The target was 2-oxo-4-hydroxy-4-carboxy-5-ureidoimidazoline decarboxylase from Didymodactylos carnosus.

Target sequence: MTHSLTEINSLTEDEFVLLFGSIYEKTPSIAQQTWISCPFKSLTDLHEHMVDVVNHLSNDDKLKLIRSHPDLGSRMKMSSESVNEQSSLGLDRLTPDEYKQFQQINDEYKQKFGIPFICAVKHHKTREAILRAYEERLKHDTIDKEIEQALIEINQIAKFRLMDLVQE

Starting minibinder: MDEELKEYLKKLSKEEAISDAAFIAAAALYTGQTDYAEEVVEILADIYPEDEEERKKMFMGYFLFYLEIFLKSQ

In silico complex, binder last:
Amino acid sequence: MTHSLTEINSLTEDEFVLLFGSIYEKTPSIAQQTWISCPFKSLTDLHEHMVDVVNHLSNDDKLKLIRSHPDLGSRMKMSSESVNEQSSLGLDRLTPDEYKQFQQINDEYKQKFGIPFICAVKHHKTREAILRAYEERLKHDTIDKEIEQALIEINQIAKFRLMDLVQE
Amino acid sequence: MDEELKEYLKKLSKEEAISDAAFIAAAALYTGQTDYAEEVVEILADIYPEDEEERKKMFMGYFLFYLEIFLKSQ
């Protein structure tokens, strides 16, 4: 269900947070702080205010946001029996060199930065583009640069989520 | 439906399309883009509707393998 800007600009704080509180994983305070800036002129304006709230988070809160985006416990509900059976059959297939490449680059990313690799998948689209993103981001020589990029990806995910909710 | 992704997957062999779709879906699920992960599954089913049981088994195997690698973060 999409909502018009006129409707959105008439929401109470509680209604706004109910609608937008999950735009950033487990961080409804971003929606709470964004609401203070109502009214919004466009979806882009709404998104830019959310990005501004994110940019002003403390380093600790930025890391918490990044670590909150992998959310598999609530989103992946499969029976363990079905998963084990299907996983076993798939894993019997030989792992080509590309699978080894992904394992190696993911391990390298974890070793270097110690944070989840966050990627706006709908923007990157393909396996090759995602692997290239790993390669380019591994070139960052400080964790601060990688935190900045991870937040860019999170903000792009947020934009896609807003596009699903906001009528323009 | 993401038509750009659909056209990309149609250019691959069946096994490559299933593997790439599984990778993309695992990445999307891992990063909280669950609706897109579901869309990737739907796109793959639209491309290969006739081999549902075999396709699902292959997809799930690749998907769980890629997902396990993503989950080794931290």

Every structure and change in binding described here was computed, and none was measured.

## Step 1: D2E+T31I

Relative to the starting design, D2E+T31I made a far poorer predicted binder and was dropped. Binder Asp2 had formed a salt bridge with target Lys125, and binder Thr31 had rested against target Ile118. Glutamate preserved the charge, while isoleucine added bulk and removed a hydroxyl. The variant could not be placed reliably, so neither mutation could be singled out.

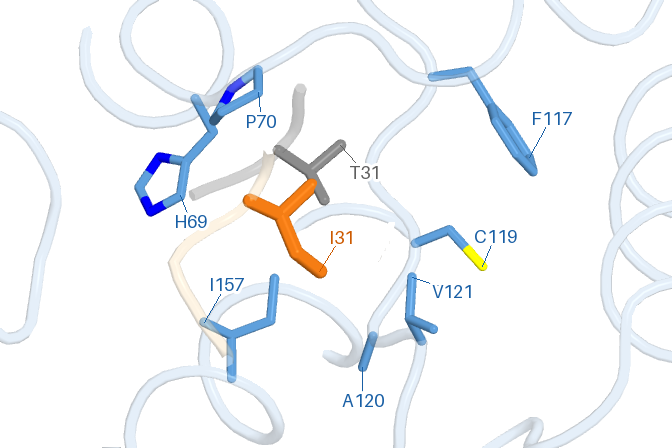
T31I near target His69, Phe117 and Val121, with the old side chain gray, the new one orange and target residues blue. The close-ups each come from a single predicted structure, whose polar contacts are dashed; the text follows the consensus of the predictions, so the two can differ.

## Step 2: Y30T+I69A

In predicted binding, Y30T+I69A badly underperformed the working design, still the starting sequence. Binder Tyr30 had lain against target Pro70 and Pro116, and binder Ile69 against target Phe102, Gln103 and Asn106. No dependable complex emerged, perhaps because shrinking both side chains removed too much nonpolar surface.

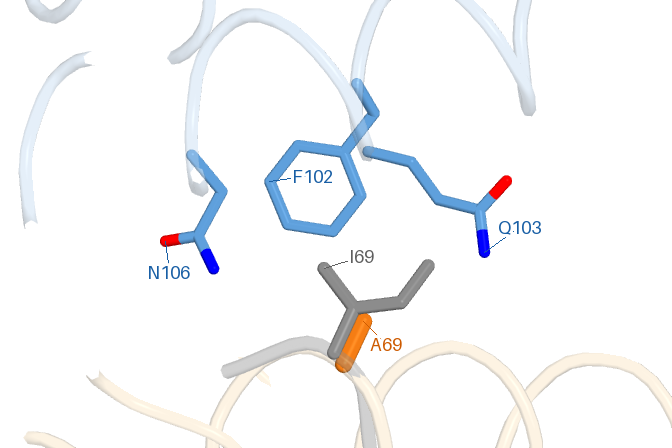
I69A, overlaid on the earlier design's pose, with target Phe102, Gln103 and Asn106.

## Step 3: D20L+F63L

Following D20L+F63L, the modelled complex showed severely impaired binding and no settled arrangement. Binder Asp20 had sat against target Arg127, whereas binder Phe63 had only grazed target Met76. Removing a negative charge beside arginine was a plausible cost, though it was not tested alone.

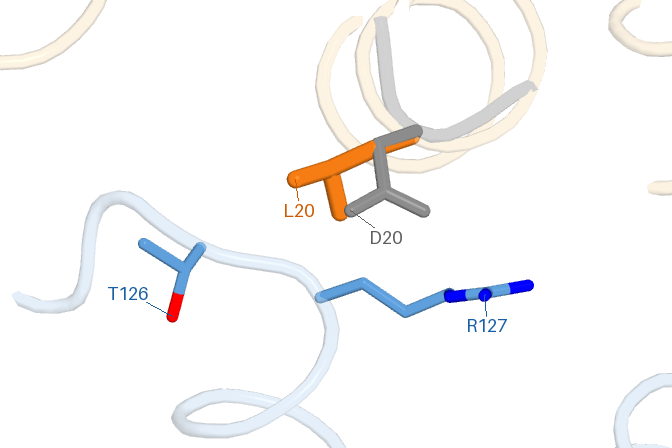
D20L, overlaid on the earlier design's pose, with target Thr126 and Arg127.

## Step 4: L64E+F65M

The L64E+F65M variant was predicted to engage the target more strongly than the working design, and replaced it. In helix 4, binder Leu64 had touched target Val83; glutamate instead hydrogen-bonded to target Ser82. Binder Met65 kept phenylalanine's contacts with target Leu91 and Tyr99 and added Leu94, suggesting that a flexible chain suited this hydrophobic patch.

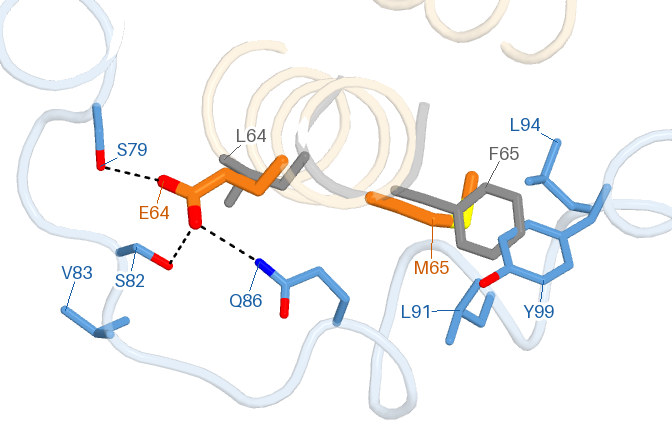
L64E+F65M with target Ser82, Val83, Leu91, Leu94 and Tyr99.

## Step 5: A28Y+Y30V

Frankly, A28Y+Y30V looked like a large setback in the prediction. In helix 2, binder Ala28 had nestled against target Val121, while binder Tyr30 had met target Pro70 and Pro116 and shared a backbone hydrogen bond with Asp71. Crowding one site or hollowing the other could have hurt, but there was no trustworthy structure to check.

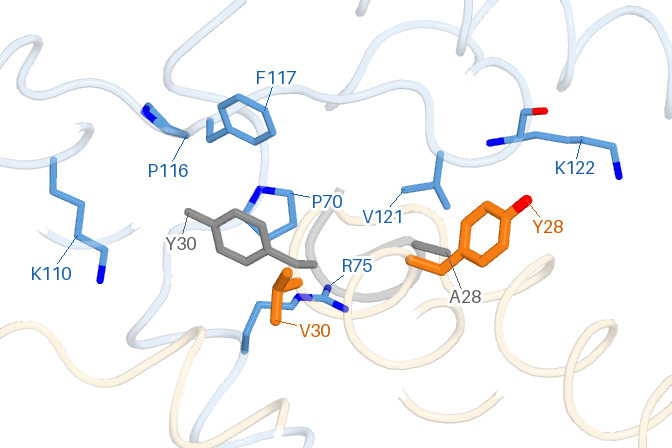
A28Y+Y30V with target Pro70, Pro116 and Val121.

## Step 6: A27E+M58Y

Compared with the working design, A27E+M58Y gave a much poorer computed binder. Binder Ala27 had only brushed target Val121 and Ile130, and glutamate now pressed against that valine. Binder Tyr58 reached target Gly90 and Arg93, where methionine had made no lasting contact. The cost of putting a charge in nonpolar surroundings may have outweighed the added packing.

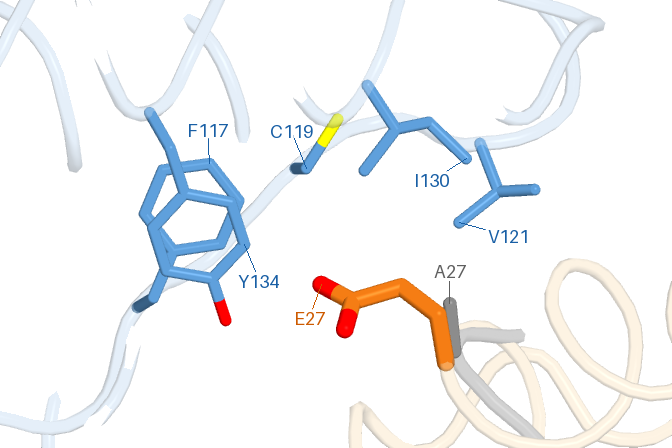
A27E with target Phe117, Val121, Ile130 and Tyr134.

## Step 7: A28K+L29M

Predicted binding of A28K+L29M fell far short of the working design's, and its placement was uncertain. Binder Leu29 had contacted target Ser74, Arg75 and Met78. Methionine was a fairly conservative replacement, so suspicion fell more on the long, charged lysine replacing binder Ala28 beside target Val121.

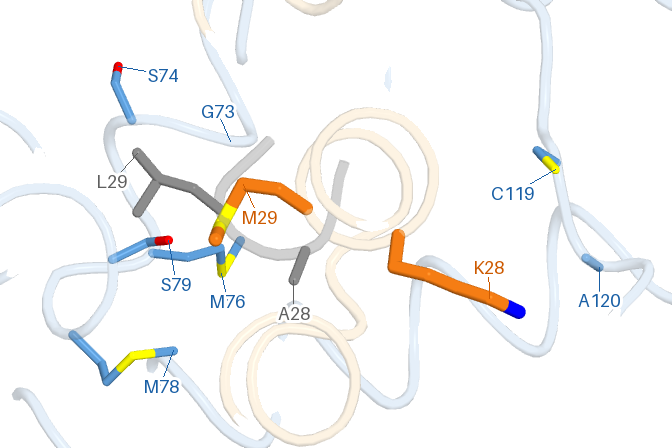
A28K+L29M with target Ser74, Met78, Cys119 and Ala120.

## Step 8: I24A+M65F

After I24A+M65F, the complex showed weaker predicted binding. Binder Ile24 had leaned on target Thr126, but alanine only skimmed target Val121 and Lys125. The restored binder Phe65 touched target Leu94 and Tyr99 but missed Leu91. This fit a preference for methionine, although the shortened side chain at binder position 24 could equally have been responsible.

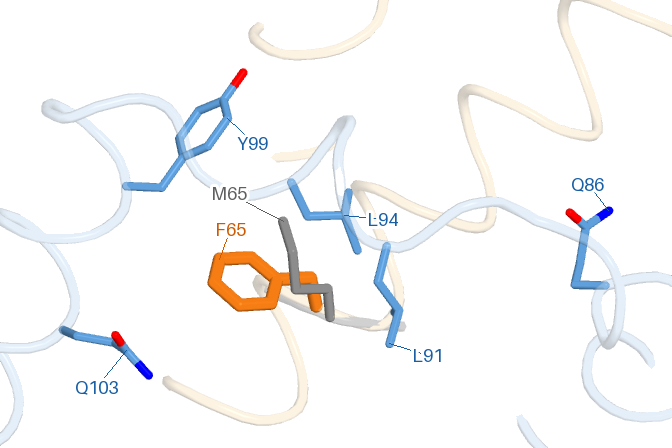
M65F with target Leu91, Leu94 and Tyr99.

## Step 9: L67F

The L67F variant engaged the target less strongly than the working design in the model. Both side chains lay against target Arg75, so the local contacts did not explain the decline. Nearby in helix 4, binder Glu64 lost its hydrogen bond and packing with target Ser82, possibly reflecting a shift to accommodate the ring.

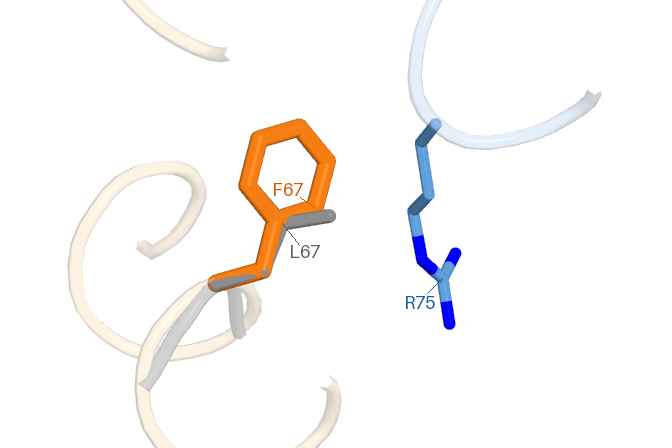
L67F with target Arg75.

## Step 10: Q33E

The Q33E mutant looked like an improvement in predicted binding and became the working design. This binder loop residue stayed against target Ala120, Val121 and Ile157, while its hydrogen bonds moved from the target backbone at Cys119 and Val121 to Val121 and Lys122. A carboxylate accepts hydrogen bonds through both oxygens, which probably suited neighbouring backbone NH groups. Binder Thr31 also exchanged packing against target Ile118 for a backbone hydrogen bond to His69.

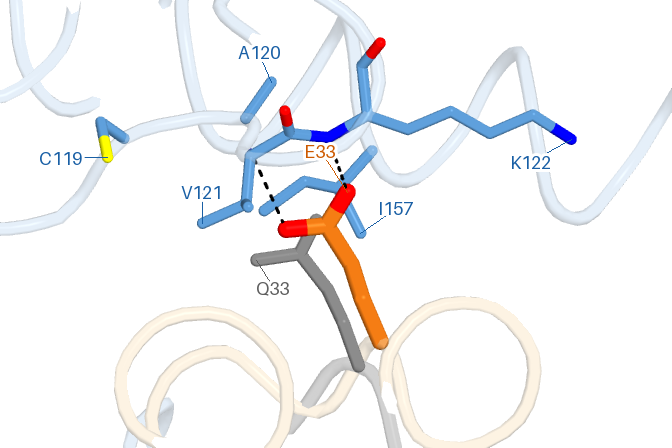
Q33E with target Cys119, Ala120, Val121, Lys122 and Ile157.

## Step 11: M60H

Relative to the working design, M60H made a roughly equivalent predicted binder and was not kept. Binder Met60 had touched target Gln86, whereas histidine met target Met78, and binder Ser73 gained contact with target Lys110. The exchange of partners apparently offered no net benefit.

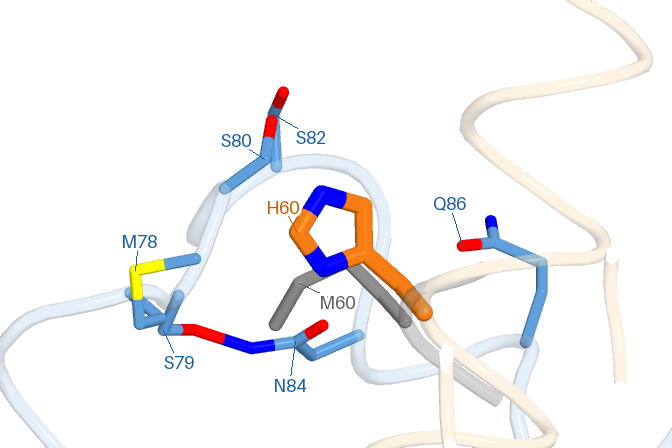
M60H with target Met78 and Gln86.

## Step 12: Y30I

The Y30I variant greatly underperformed the working design in computed binding. Binder Tyr30 had rested on target Pro70, but isoleucine contacted target Leu72 instead. Aromatic rings stack well against proline, and a branched chain probably could not reproduce that fit. This mutation isolated a sensitivity that the earlier threonine and valine variants had only suggested.

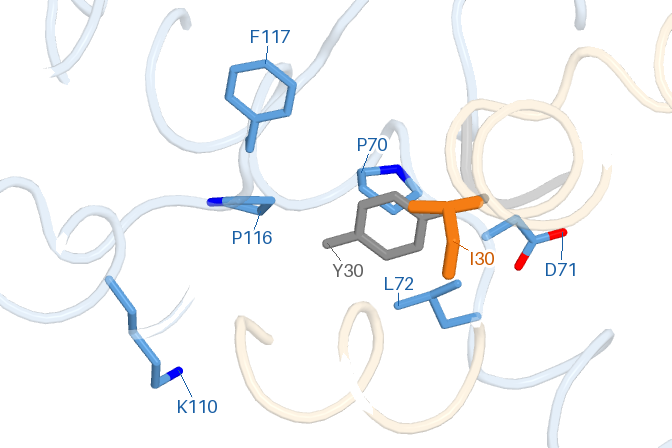
Y30I with target Pro70, Asp71, Leu72 and Pro116.

## Step 13: D20E

Following D20E, predicted binding was essentially unchanged, and aspartate stayed. Binder Glu20 still lay against target Arg127 and added a hydrogen bond to its backbone. Elsewhere, binder Ala27 gained packing with target Val121 as binder Glu4 lost it with target Lys125. Either acid seemed acceptable beside the arginine.

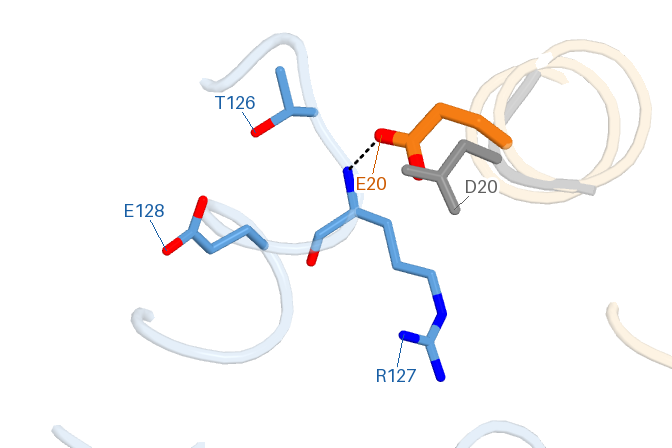
D20E with target Thr126, Arg127 and Glu128.

## Step 14: T31L+F70Y

The T31L+F70Y variant was predicted to engage far more weakly than the working design, with no convincing bound position. Binder Thr31 had made a backbone hydrogen bond to target His69, and binder Phe70 had met target Phe102. As in step 1, a larger nonpolar replacement for threonine may have fit poorly, but tyrosine's added hydroxyl remained another suspect.

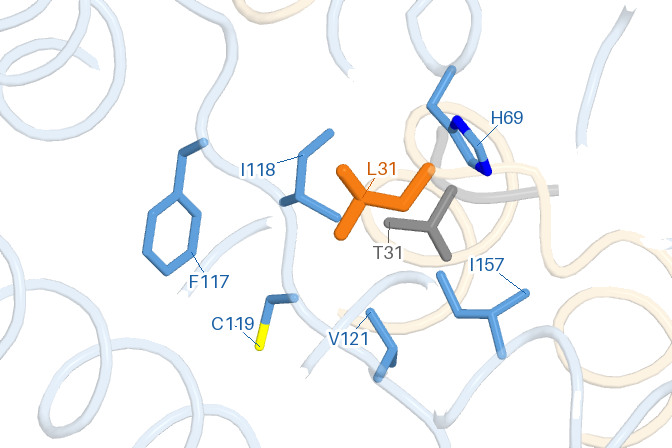
T31L with target His69, Phe117, Ile118 and Val121.

## Step 15: D35Y+G61Y

Honestly, D35Y+G61Y looked like a wash in the prediction, and it was set aside. Replacing binder Asp35 removed a like charge near target Asp164. Binder Tyr61 settled against target Gly90 and Arg93, where glycine had scarcely reached Leu89. These apparent gains brought no advantage, and binder Glu64 lost a hydrogen bond to target Ser79.

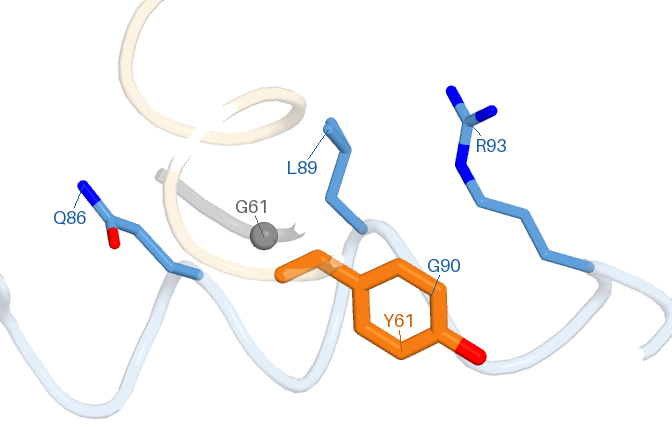
G61Y with target Leu89, Gly90 and Arg93.

## Step 16: E16Q+S19N

Against the working design, E16Q+S19N made a better predicted binder and was carried forward. Neither helix 2 position had held a steady contact. Now binder Gln16 hydrogen-bonded to target Glu98, and binder Asn19 lightly touched target Glu98 and Arg127. Swapping an acid for an amide may have turned repulsion into attraction, though neither mutation was tested alone. Binder Glu64 lost its bond to target Ser79 here too, suggesting that bond was dispensable.

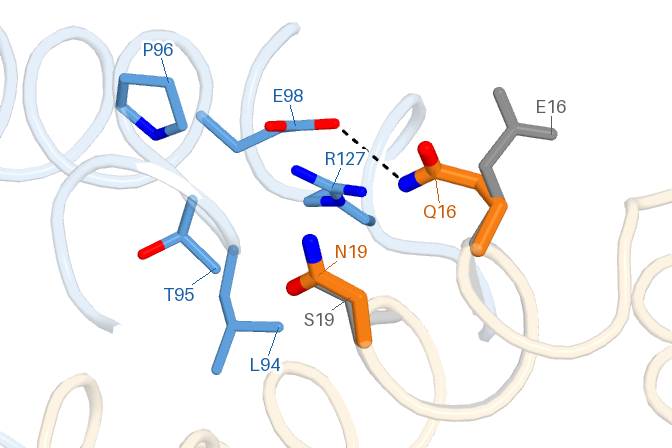
E16Q+S19N with target Glu98 and Arg127.

## Step 17: E68N

Modelled binding of the E68N variant paralleled the working design's, so glutamate remained. Neither side chain at this helix 4 position held a persistent target contact, which probably explained why removing the charge mattered so little.

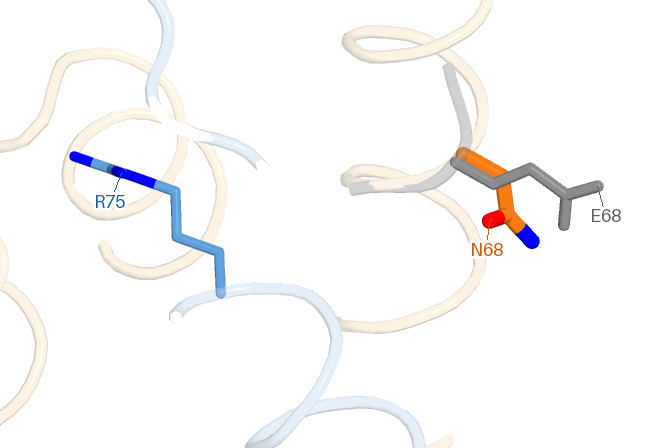
E68N with target Arg75.

## Step 18: A28R+F70V

Following A28R+F70V, predicted binding fell sharply, and no reliable complex was obtained. Arginine put bulk and charge where binder Ala28 had fitted against target Val121, while valine removed the ring that binder Phe70 had laid on target Phe102. Either could have disrupted the interface.

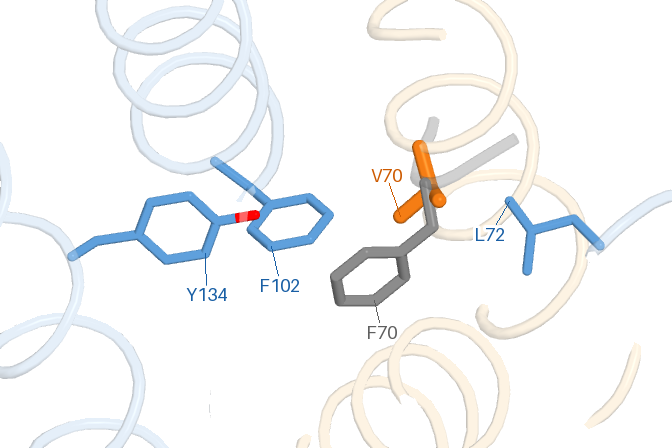
F70V with target Leu72, Phe102 and Tyr134.

## The resulting design

The best design came from step 16 and carried E16Q+S19N+Q33E+L64E+F65M. Its predicted binding was far better than the start's, with a confidently modelled interface.

Final sequence: MDEELKEYLKKLSKEQAINDAAFIAAAALYTGETDYAEEVVEILADIYPEDEEERKKMFMGYFEMYLEIFLKSQ

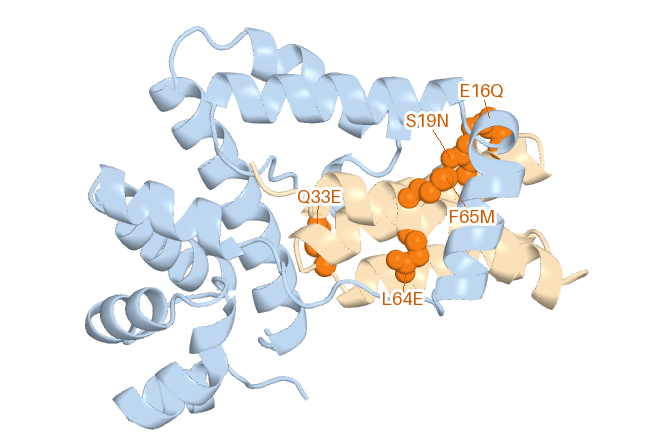
The final complex, with the target pale blue, the binder pale orange and side chains differing from the start as orange spheres.

The clearest predicted preferences were for binder Tyr30 against target Pro70, and binder Glu33 hydrogen-bonded to the target backbone at Val121 and Lys122. Paired mutations favored binder Glu64 with a flexible Met65 by target Leu91 and Tyr99, and neutral amides at binder positions 16 and 19 near target Glu98. Either acid served at binder position 20 beside target Arg127. Hydrophobic binder residues Phe23, Tyr66, Ile69 and Phe70 gathered around target Phe102, though none was tested individually.

The predictions disfavored replacing binder Tyr30 with a branched side chain, or binder Leu67 with phenylalanine. Less certainly, since these mutations came in pairs, they argued against enlarging binder Ala28 or Thr31, charging Ala27, making Asp20 nonpolar, and shrinking Ile24, Ile69 or Phe70.